# Fitting a minibinder to a Lactococcus phage protein

At the heart of this binding site lies a glutamate, set on a strand between a charged loop and a patch of isoleucines and tyrosines. It belongs to the target, a phage protein from Lactococcus, and the sequence here may be just one domain of that protein. The binder is a 94-residue miniprotein. All structures are computed rather than measured, as is every verdict on whether a change strengthens, weakens or maintains binding.

Target sequence: MTPKQKLLNDIKEGMTNGSVTLSVDIVIPDMPRKETVINHRDNFLVKHDYYEKAYDDSLRLLTNSEIRIASYRIGTNYVEVPE

Starting binder: QRVRFSASGGSGEESAENVAKFLKYNLPALFDFVLEKKKKGVSPEEIFEKVIEKAEIIVEEAKEDPDAQKFLEALKKNRGMASELVKLVEELKQ

Predicted structure:
């Protein structure tokens, strides 16, 4: 299972298991550390569709592979993404 | 916690102050980016344009959060106040 497929599956599971937030840690070039972006469950479907469209299988942004998801948390499920 | 943008229609300096507070409390990596570039002697104007570039990436990831959209709008509105924004960020690092 690719990192992207796992993220998309974890978001779908979060929709059905009552998870409230999705927290994503993003690597952006020329930043001193990762930036954390938090989404409320009201946005899970929109974010699922966004990640499906905008990121490659390794969770690097299609338009700039230097931007990537390094880790995420949904509910109590924390996942580190291989580089 | 998050700093909320006021709906009271404050001045440009009130907007710049709220932008700096939003960075500190909600986007600490971007806040630290400003401090790092200032320390390296990058001009406030160059820092500000790079902040806008990075904020657009971050806001796309936070797409449906109305506070994120308001922040990006406030940031772009303050384009002419780069020196003041950097100064306010430095004041807030304490």
């Amino acid at each position: 299972m690719t990192p992207k497929q796992k993220l998309l599956n974890d978001i779908k599971e979060g929709m059905t298991n009552g998870s409230v937030t999705l927290s994503v840690d993003i690597v952006i070039p020329d930043m001193p550390r990762k930036e954390t972006v938090i989404n409320h469950r009201d946005n899970f479907l929109v974010k699922h569709d966004y990640y499906e469209k905008a990121y490659d299988d390794s969770l690097r942004l299609l338009t700039n592979s230097e931007i990537r998801i390094a880790s995420y948390r949904i509910g109590t499920n924390y996942v580190e993404v291989p580089e | 916690q998050r700093v909320r943008f006021s709906a009271s229609g404050g001045s440009g300096e009130e907007s710049a102050e709220n932008v700096a507070k939003f960075l500190k409390y909600n986007l600490p990596a971007l806040f630290d980016f400003v401090l790092e570039k200032k320390k390296k002697g990058v001009s406030p104007e160059e820092i500000f344009e790079k902040v806008i570039e990075k904020a657009e990436i971050i806001v796309e990831e936070a797409k449906e959060d109305p506070d994120a959209q308001k922040f990006l709008e406030a940031l772009k509105k303050n384009r002419g106040m780069a020196s003041e924004l950097v100064k306010l960020v430095e004041e807030l690092k304490q």

In the starting model, the backbone of binder A29 and L30 hydrogen-bonds to that glutamate, target E35. The rest of the binder's helix 2 follows the target loop from D30 to R33, while helix 3 reaches across target I28 to I26, Y50 and Y55.

Each candidate makes replacements in the incumbent, the best binder so far, and is compared with it.

## Helix 3 and the tyrosine patch

What does K37->A + E61->L do?

Prediction: The effect is negative, and the starting design stays. Alanine cannot form the salt bridge that binder K37 makes with target D30. On helix 3, leucine still rests against target I26 and Y50 and keeps a backbone hydrogen bond to K47, but it has no side-chain oxygen to bond with the hydroxyls of Y50 and Y55. Either polar loss could be responsible.

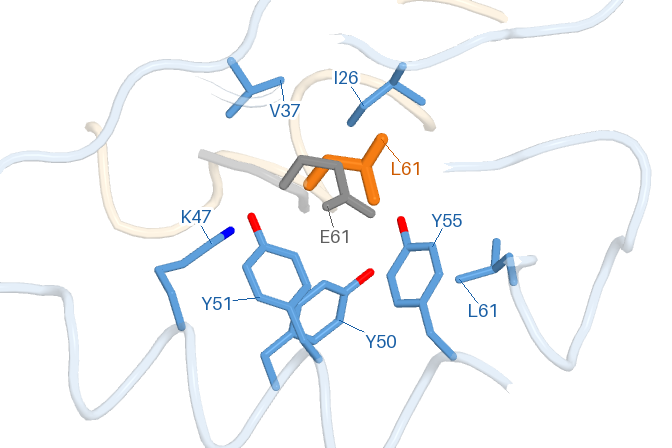
E61->L beside target I26, K47, Y50 and Y55, with the old side chain gray, the new one orange and target residues blue. Only one of the repeated predictions is pictured each time, with dashes for its possible hydrogen bonds; the discussion ignores those that don't recur across predictions.

How does L30->F + E61->D + A62->E + D65->A compare?

Prediction: The effect is roughly neutral, so the incumbent stands. Aspartate, a carbon shorter than glutamate, loses the steady contacts of position 61. Meanwhile binder E62 meets target V46, F30 adds packing against target E35, and binder R2 finds target I38; position 65 stays out of contact. These gains may offset the loss.

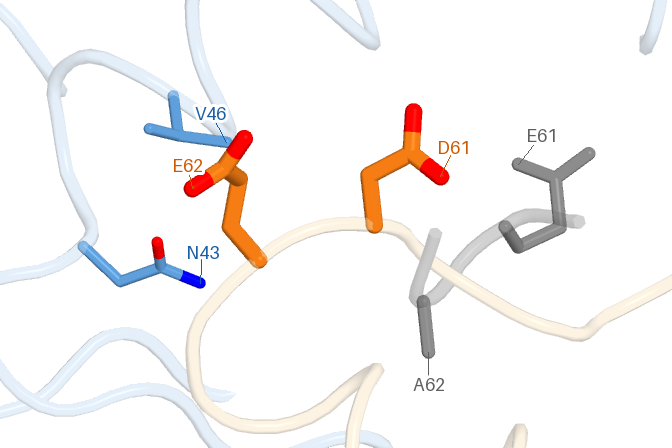
E61->D and A62->E near target N43 and V46, with the old binder laid onto the new pose.

What about I58->L + F71->L?

Prediction: The effect is positive, and both replacements are carried forward. Leucine 58 lies against target I28 and E35, just as isoleucine does, and position 71 on helix 4 has no lasting contact before or after. The contacts therefore do not explain the gain. Leucine's greater liking for helices could help, as could altered packing within the binder.

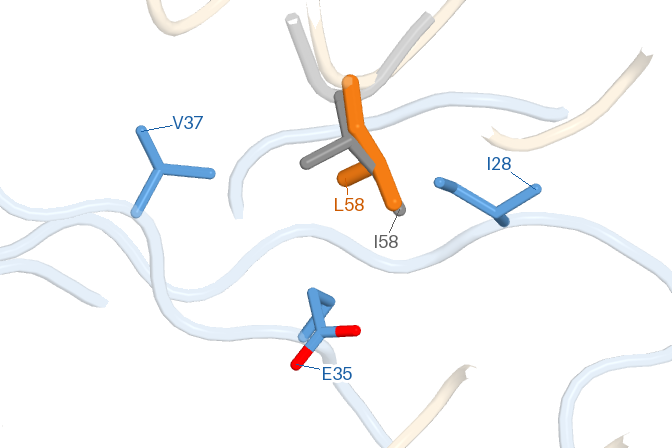
I58->L with target I28, E35 and V37.

## Helix 2 and the loop after helix 3

What happens with Q1->F + A29->V + L30->E + E64->K?

Prediction: The effect is strongly negative, and no reliable bound arrangement emerges. In the incumbent, binder A29 and L30 offer their backbone to target E35. Branched valine may crowd that approach, and glutamate at 30 would put like charges together while removing a hydrophobic partner for target M31. The replacements at 64, which touches target V46, and at the non-contacting position 1 may also contribute.

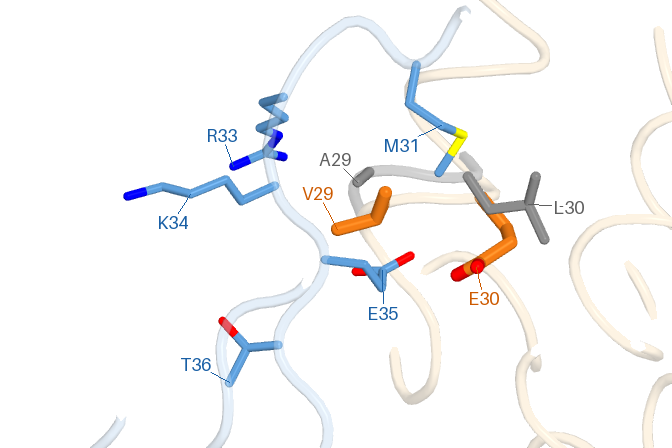
A29->V and L30->E near target M31, R33 and E35, with the candidate laid onto the incumbent's pose.

Where does A29->G + E61->Q + E64->D + R79->P lead?

Prediction: This candidate has a negative effect and is dropped. Glycine 29 keeps the backbone bond to target E35 but lacks the methyl group that nestles against R33 and E35. Glutamine 61 retains its hydrogen bonds with less packing, aspartate 64 shifts from target V46 to N43, and binder P28 gains contact with target R33. Away from the interface, proline may disturb helix 5.

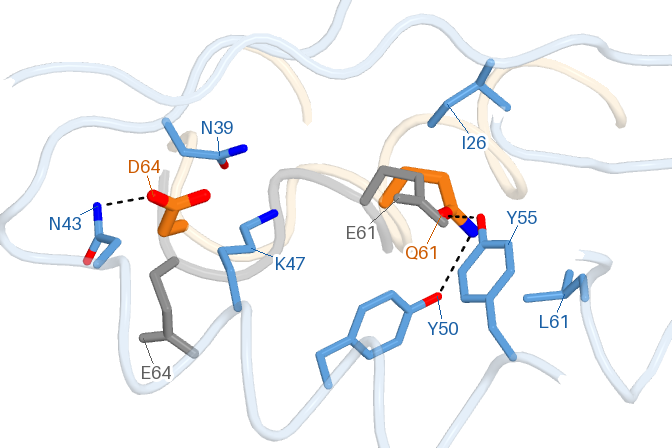
E61->Q and E64->D among target I26, N43, K47, Y50 and Y55.

How does F33->Y + E61->Q + A62->N + K77->R fare?

Prediction: A positive effect makes this the new incumbent. Tyrosine 33 covers target D30, M31 and P32 as phenylalanine does, and glutamine 61 still bonds to target Y50 and Y55. Where alanine 62 only grazes the target, asparagine leans on V37 and hydrogen-bonds to N39. Binder E64 gains a salt bridge to target K47, and binder R2 bonds to the backbone of target T36; position 77 remains uninvolved.

Since E61->Q also appears in the previous, weaker candidate, the new contacts around N62 are a tempting explanation, though no replacement is tested alone.

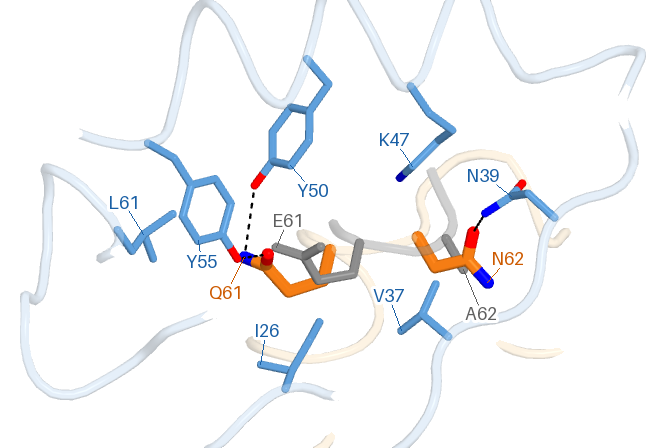
E61->Q and A62->N with target V37, N39, K47, Y50 and Y55.

What follows from R2->I + A29->R + E36->A?

Prediction: A large negative effect follows, with no dependable model of the complex. Arginine at 29 would put a long, positive side chain where a methyl group fits beside target R33, itself positive. The candidate also gives up binder R2, which contacts target T36 and I38, and binder E36, which only skims the target loop.

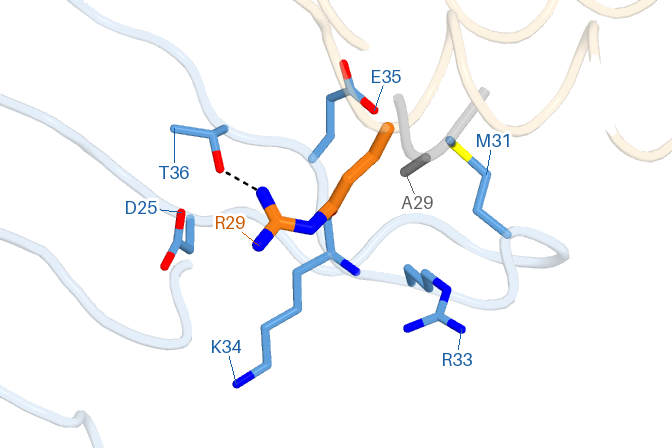
A29->R beside target M31, R33, K34 and E35.

And P28->W + A29->Q + N62->Y?

Prediction: The effect is again strongly negative, and the binder cannot be placed with confidence. Every replacement adds bulk. Binder P28 and A29 both sit against target R33, where larger residues may not fit, and tyrosine at 62 removes the amide that pairs with target N39.

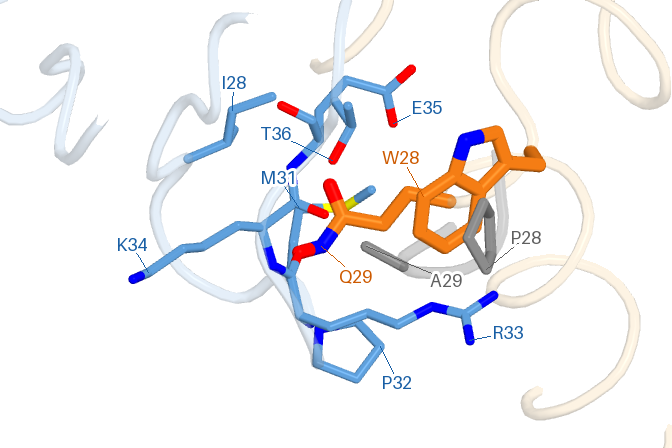
A29->Q and P28->W near target P32, R33 and E35.

What does L58->I + E64->D change?

Prediction: It has a large negative effect, so the incumbent holds. Isoleucine 58 keeps contact with target E35 but loses I28. Aspartate 64 hydrogen-bonds to target N43 but gives up V46 and the K47 salt bridge, plausibly because it is too short. Binder R2 also lets go of the target, and binder N62 loses its bond to target N39.

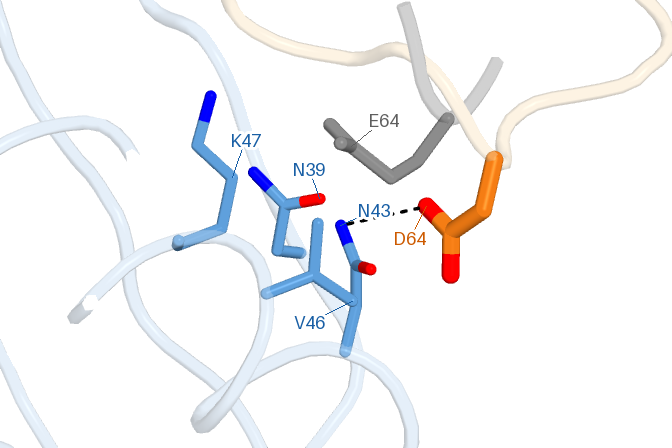
E64->D with target N39, N43, V46 and K47.

## Along the target's charged loop

How about D32->N + E36->K + L58->I?

Prediction: The result is strongly negative. Neutral asparagine loses the salt bridge from binder D32 to target R33, and lysine 36 merely brushes target P32. Isoleucine 58 touches both target I28 and E35 this time, but binder R2 disengages and Q61 stops packing against target Y50. Both returns to isoleucine fare badly, which fits a preference for leucine without proving it.

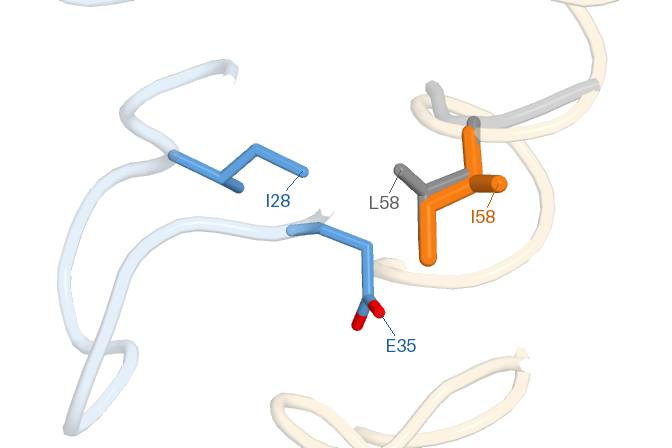
L58->I against target I28 and E35.

What comes of P28->I + Y33->E + E36->D?

Prediction: The effect is large and negative, leaving the binder's position uncertain. Glutamate at 33 removes the ring that covers target D30, M31 and P32, and it may be repelled by D30. Losing proline 28 could also unsettle the start of helix 2, and the part played by position 36 is unclear.

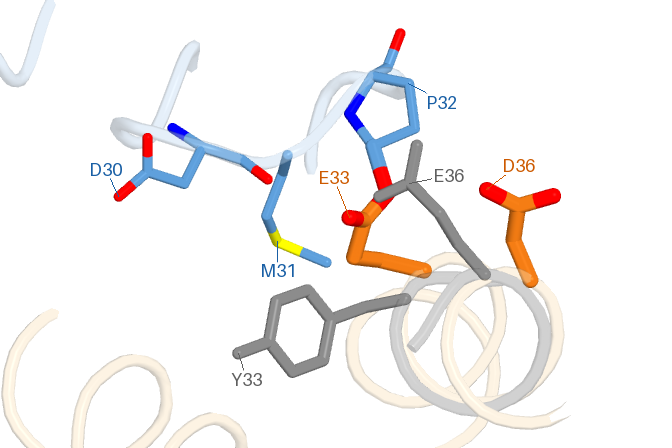
Y33->E and E36->D beside target D30, M31 and P32.

What is the effect of E36->L + L85->F?

Prediction: It is strongly negative. Position 36 hardly reaches the target in either form, and 85 on helix 5 has no steady contact, so their own contacts offer little explanation. Elsewhere, binder R2 loses its bond to target T36, and binder E64 its packing against target N43 and K47. A subtle change in the binder's shape is one possibility.

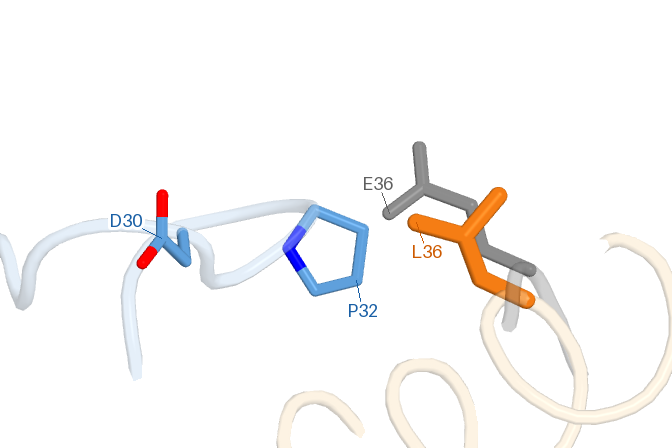
E36->L near target D30 and P32.

How does N26->T + K54->D turn out?

Prediction: The candidate shows a large negative effect and yields no trustworthy complex. Binder K54 hydrogen-bonds to the backbone of target P29 and lies along M31. Aspartate cannot donate that bond and would bring a negative charge near target D30. This seems the likelier cause, since binder N26 has only glancing contact with target E35 and T36.

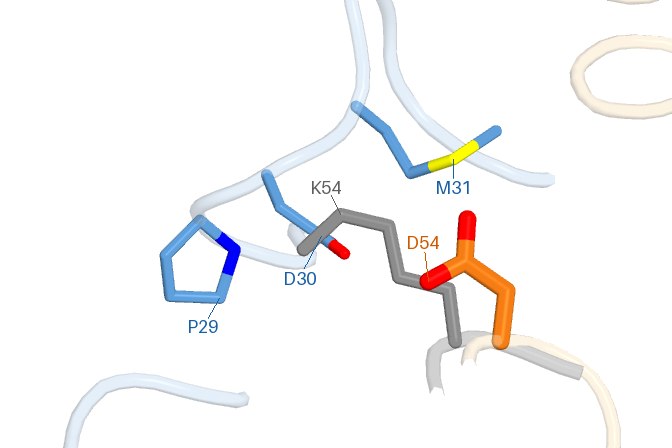
K54->D with target P29, D30 and M31.

What happens with L30->A + D32->F + E36->Q + K54->R?

Prediction: The effect is strongly negative, with no convincing placement of the binder. Binder L30 and K54 both flank target M31, and here one shrinks while the other acquires a broader tip. Phenylalanine at 32 cannot form a salt bridge with target R33. With the peripheral position 36 changing too, arginine at 54 cannot be judged separately.

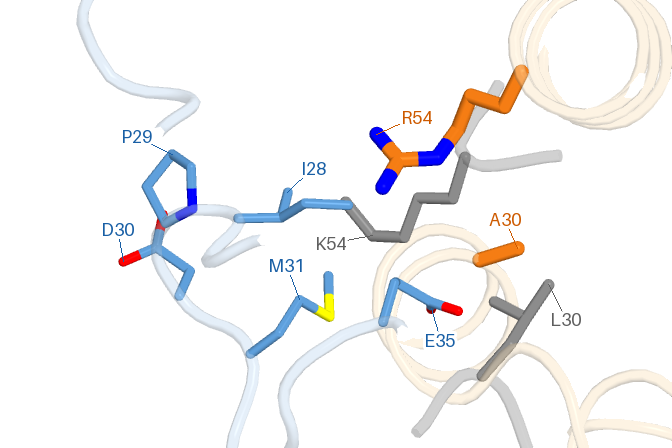
K54->R and L30->A around target P29, D30, M31 and E35.

## Across both contact helices

What does L27->W + A29->D + E36->L + L58->G do?

Prediction: Its effect is large and negative, and the complex is poorly defined. Binder L27, A29 and L58 all surround target E35. Tryptophan may crowd that glutamate and aspartate may repel it, while glycine would uncover target I28 and could loosen helix 3. E36->L recurs here, again in company.

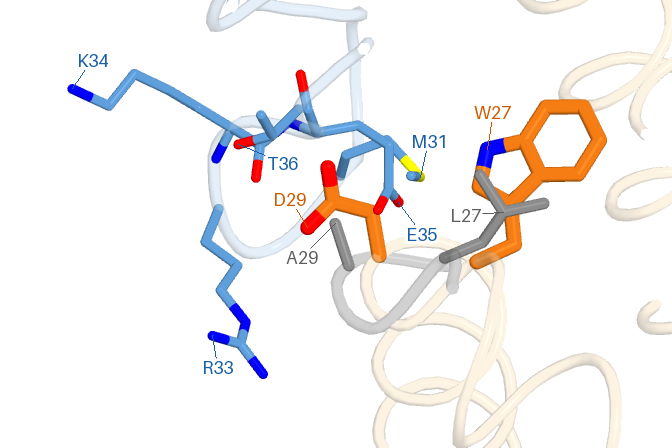
A29->D and L27->W near target R33, E35 and T36, with the candidate laid onto the incumbent's pose.

How does Y33->F + K54->Q + L58->K + E64->I compare?

Prediction: It is strongly negative, and no bound arrangement is credible. Phenylalanine at 33 makes the same contacts as tyrosine in earlier designs, so suspicion falls on the rest. Lysine 58 would press a charge against hydrophobic target I28, glutamine 54 may not reach the backbone of target P29, and isoleucine 64 cannot form a salt bridge with target K47.

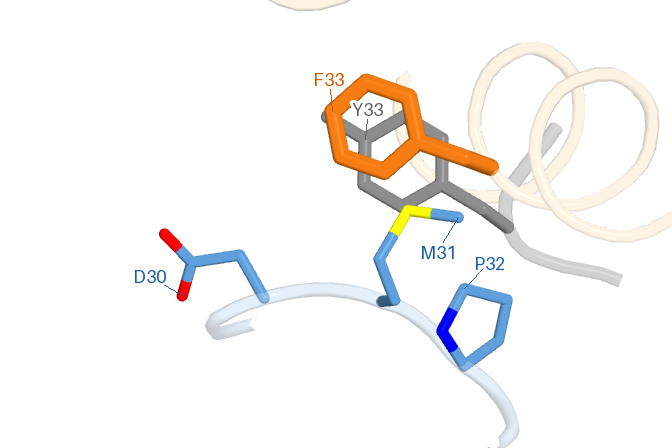
Y33->F beside target D30, M31 and P32.

What about L30->K + E36->V + E60->M + E64->Q?

Prediction: A large negative effect leaves the incumbent in place, and the candidate has no clear seat on the target. Lysine 30 would bring a charge to the hydrophobic contact with target M31, and glutamine 64 removes the charge that pairs with target K47. Binder E36 and E60 are marginal contacts, though their replacements may matter indirectly.

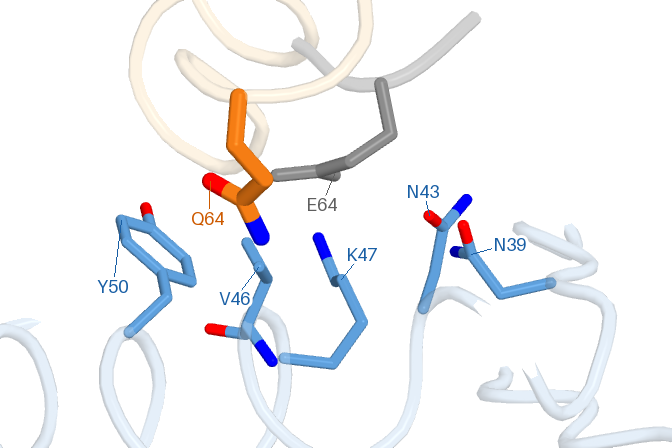
E64->Q near target N43, V46 and K47, with the candidate laid onto the incumbent's pose.

## Outside the contact surface

What follows from S15->R + E17->K + E84->K?

Prediction: The effect is positive, and the replacements are kept. Positions 15 and 17 on helix 1 and 84 on helix 5 have no stable target contact before or after, so contacts do not account for it. The added positive charge might suit a slightly acidic target, or the new side chains might steady the binder's own fold.

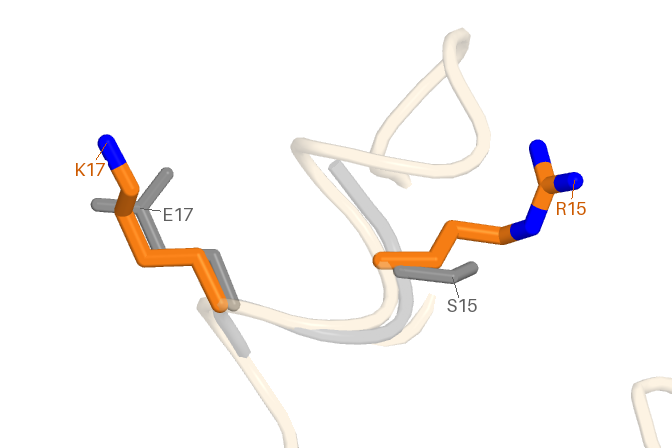
S15->R and E17->K, with no target residue close enough to be drawn.

## What the target wants

That candidate is the best design overall, predicted to be far better than the start. It carries S15->R + E17->K + F33->Y + I58->L + E61->Q + A62->N + F71->L + K77->R + E84->K, and its interface is modelled with confidence.

Final binder: QRVRFSASGGSGEERAKNVAKFLKYNLPALFDYVLEKKKKGVSPEEIFEKVIEKAEILVEQNKEDPDAQKLLEALKRNRGMASKLVKLVEELKQ

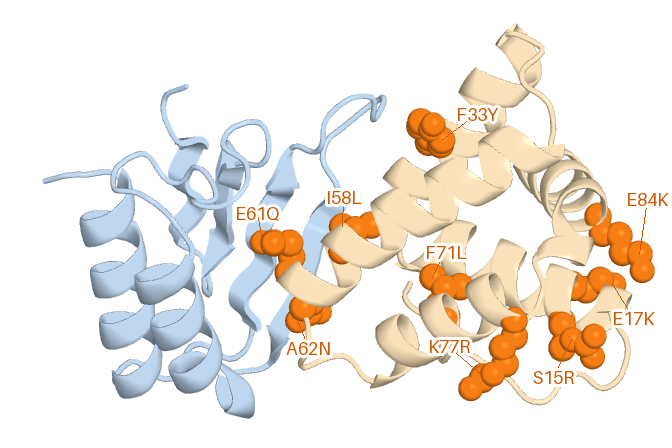
The final complex, with the target pale blue, the binder pale orange and side chains that differ from the start as orange spheres.

Because replacements always come in groups, preferences at single positions are inferences. Around target E35, the predictions favor backbone hydrogen bonds from binder positions 29 and 30, with a small alanine at 29 and hydrophobic residues at 27 and 30. Along the target loop, they favor an aromatic ring at binder 33, aspartate at 32 facing target R33, lysine at 37 facing target D30, and lysine at 54 reaching the backbone of target P29.

On helix 3, the favored design covers target I28 with isoleucine at 57 and leucine at 58, and offers target Y50 and Y55 a long polar side chain at 61, where glutamine and glutamate both form the bonds. Just beyond, asparagine at 62 meets target N39, and glutamate at 64 reaches target K47.

The predictions argue against bulk or charge at 29, charge at 30 or 58, acids at 33 or 54, and shortening the side chain at 64. They also counsel care with binder E36: it scarcely meets the target, yet every candidate that replaces it fares far worse.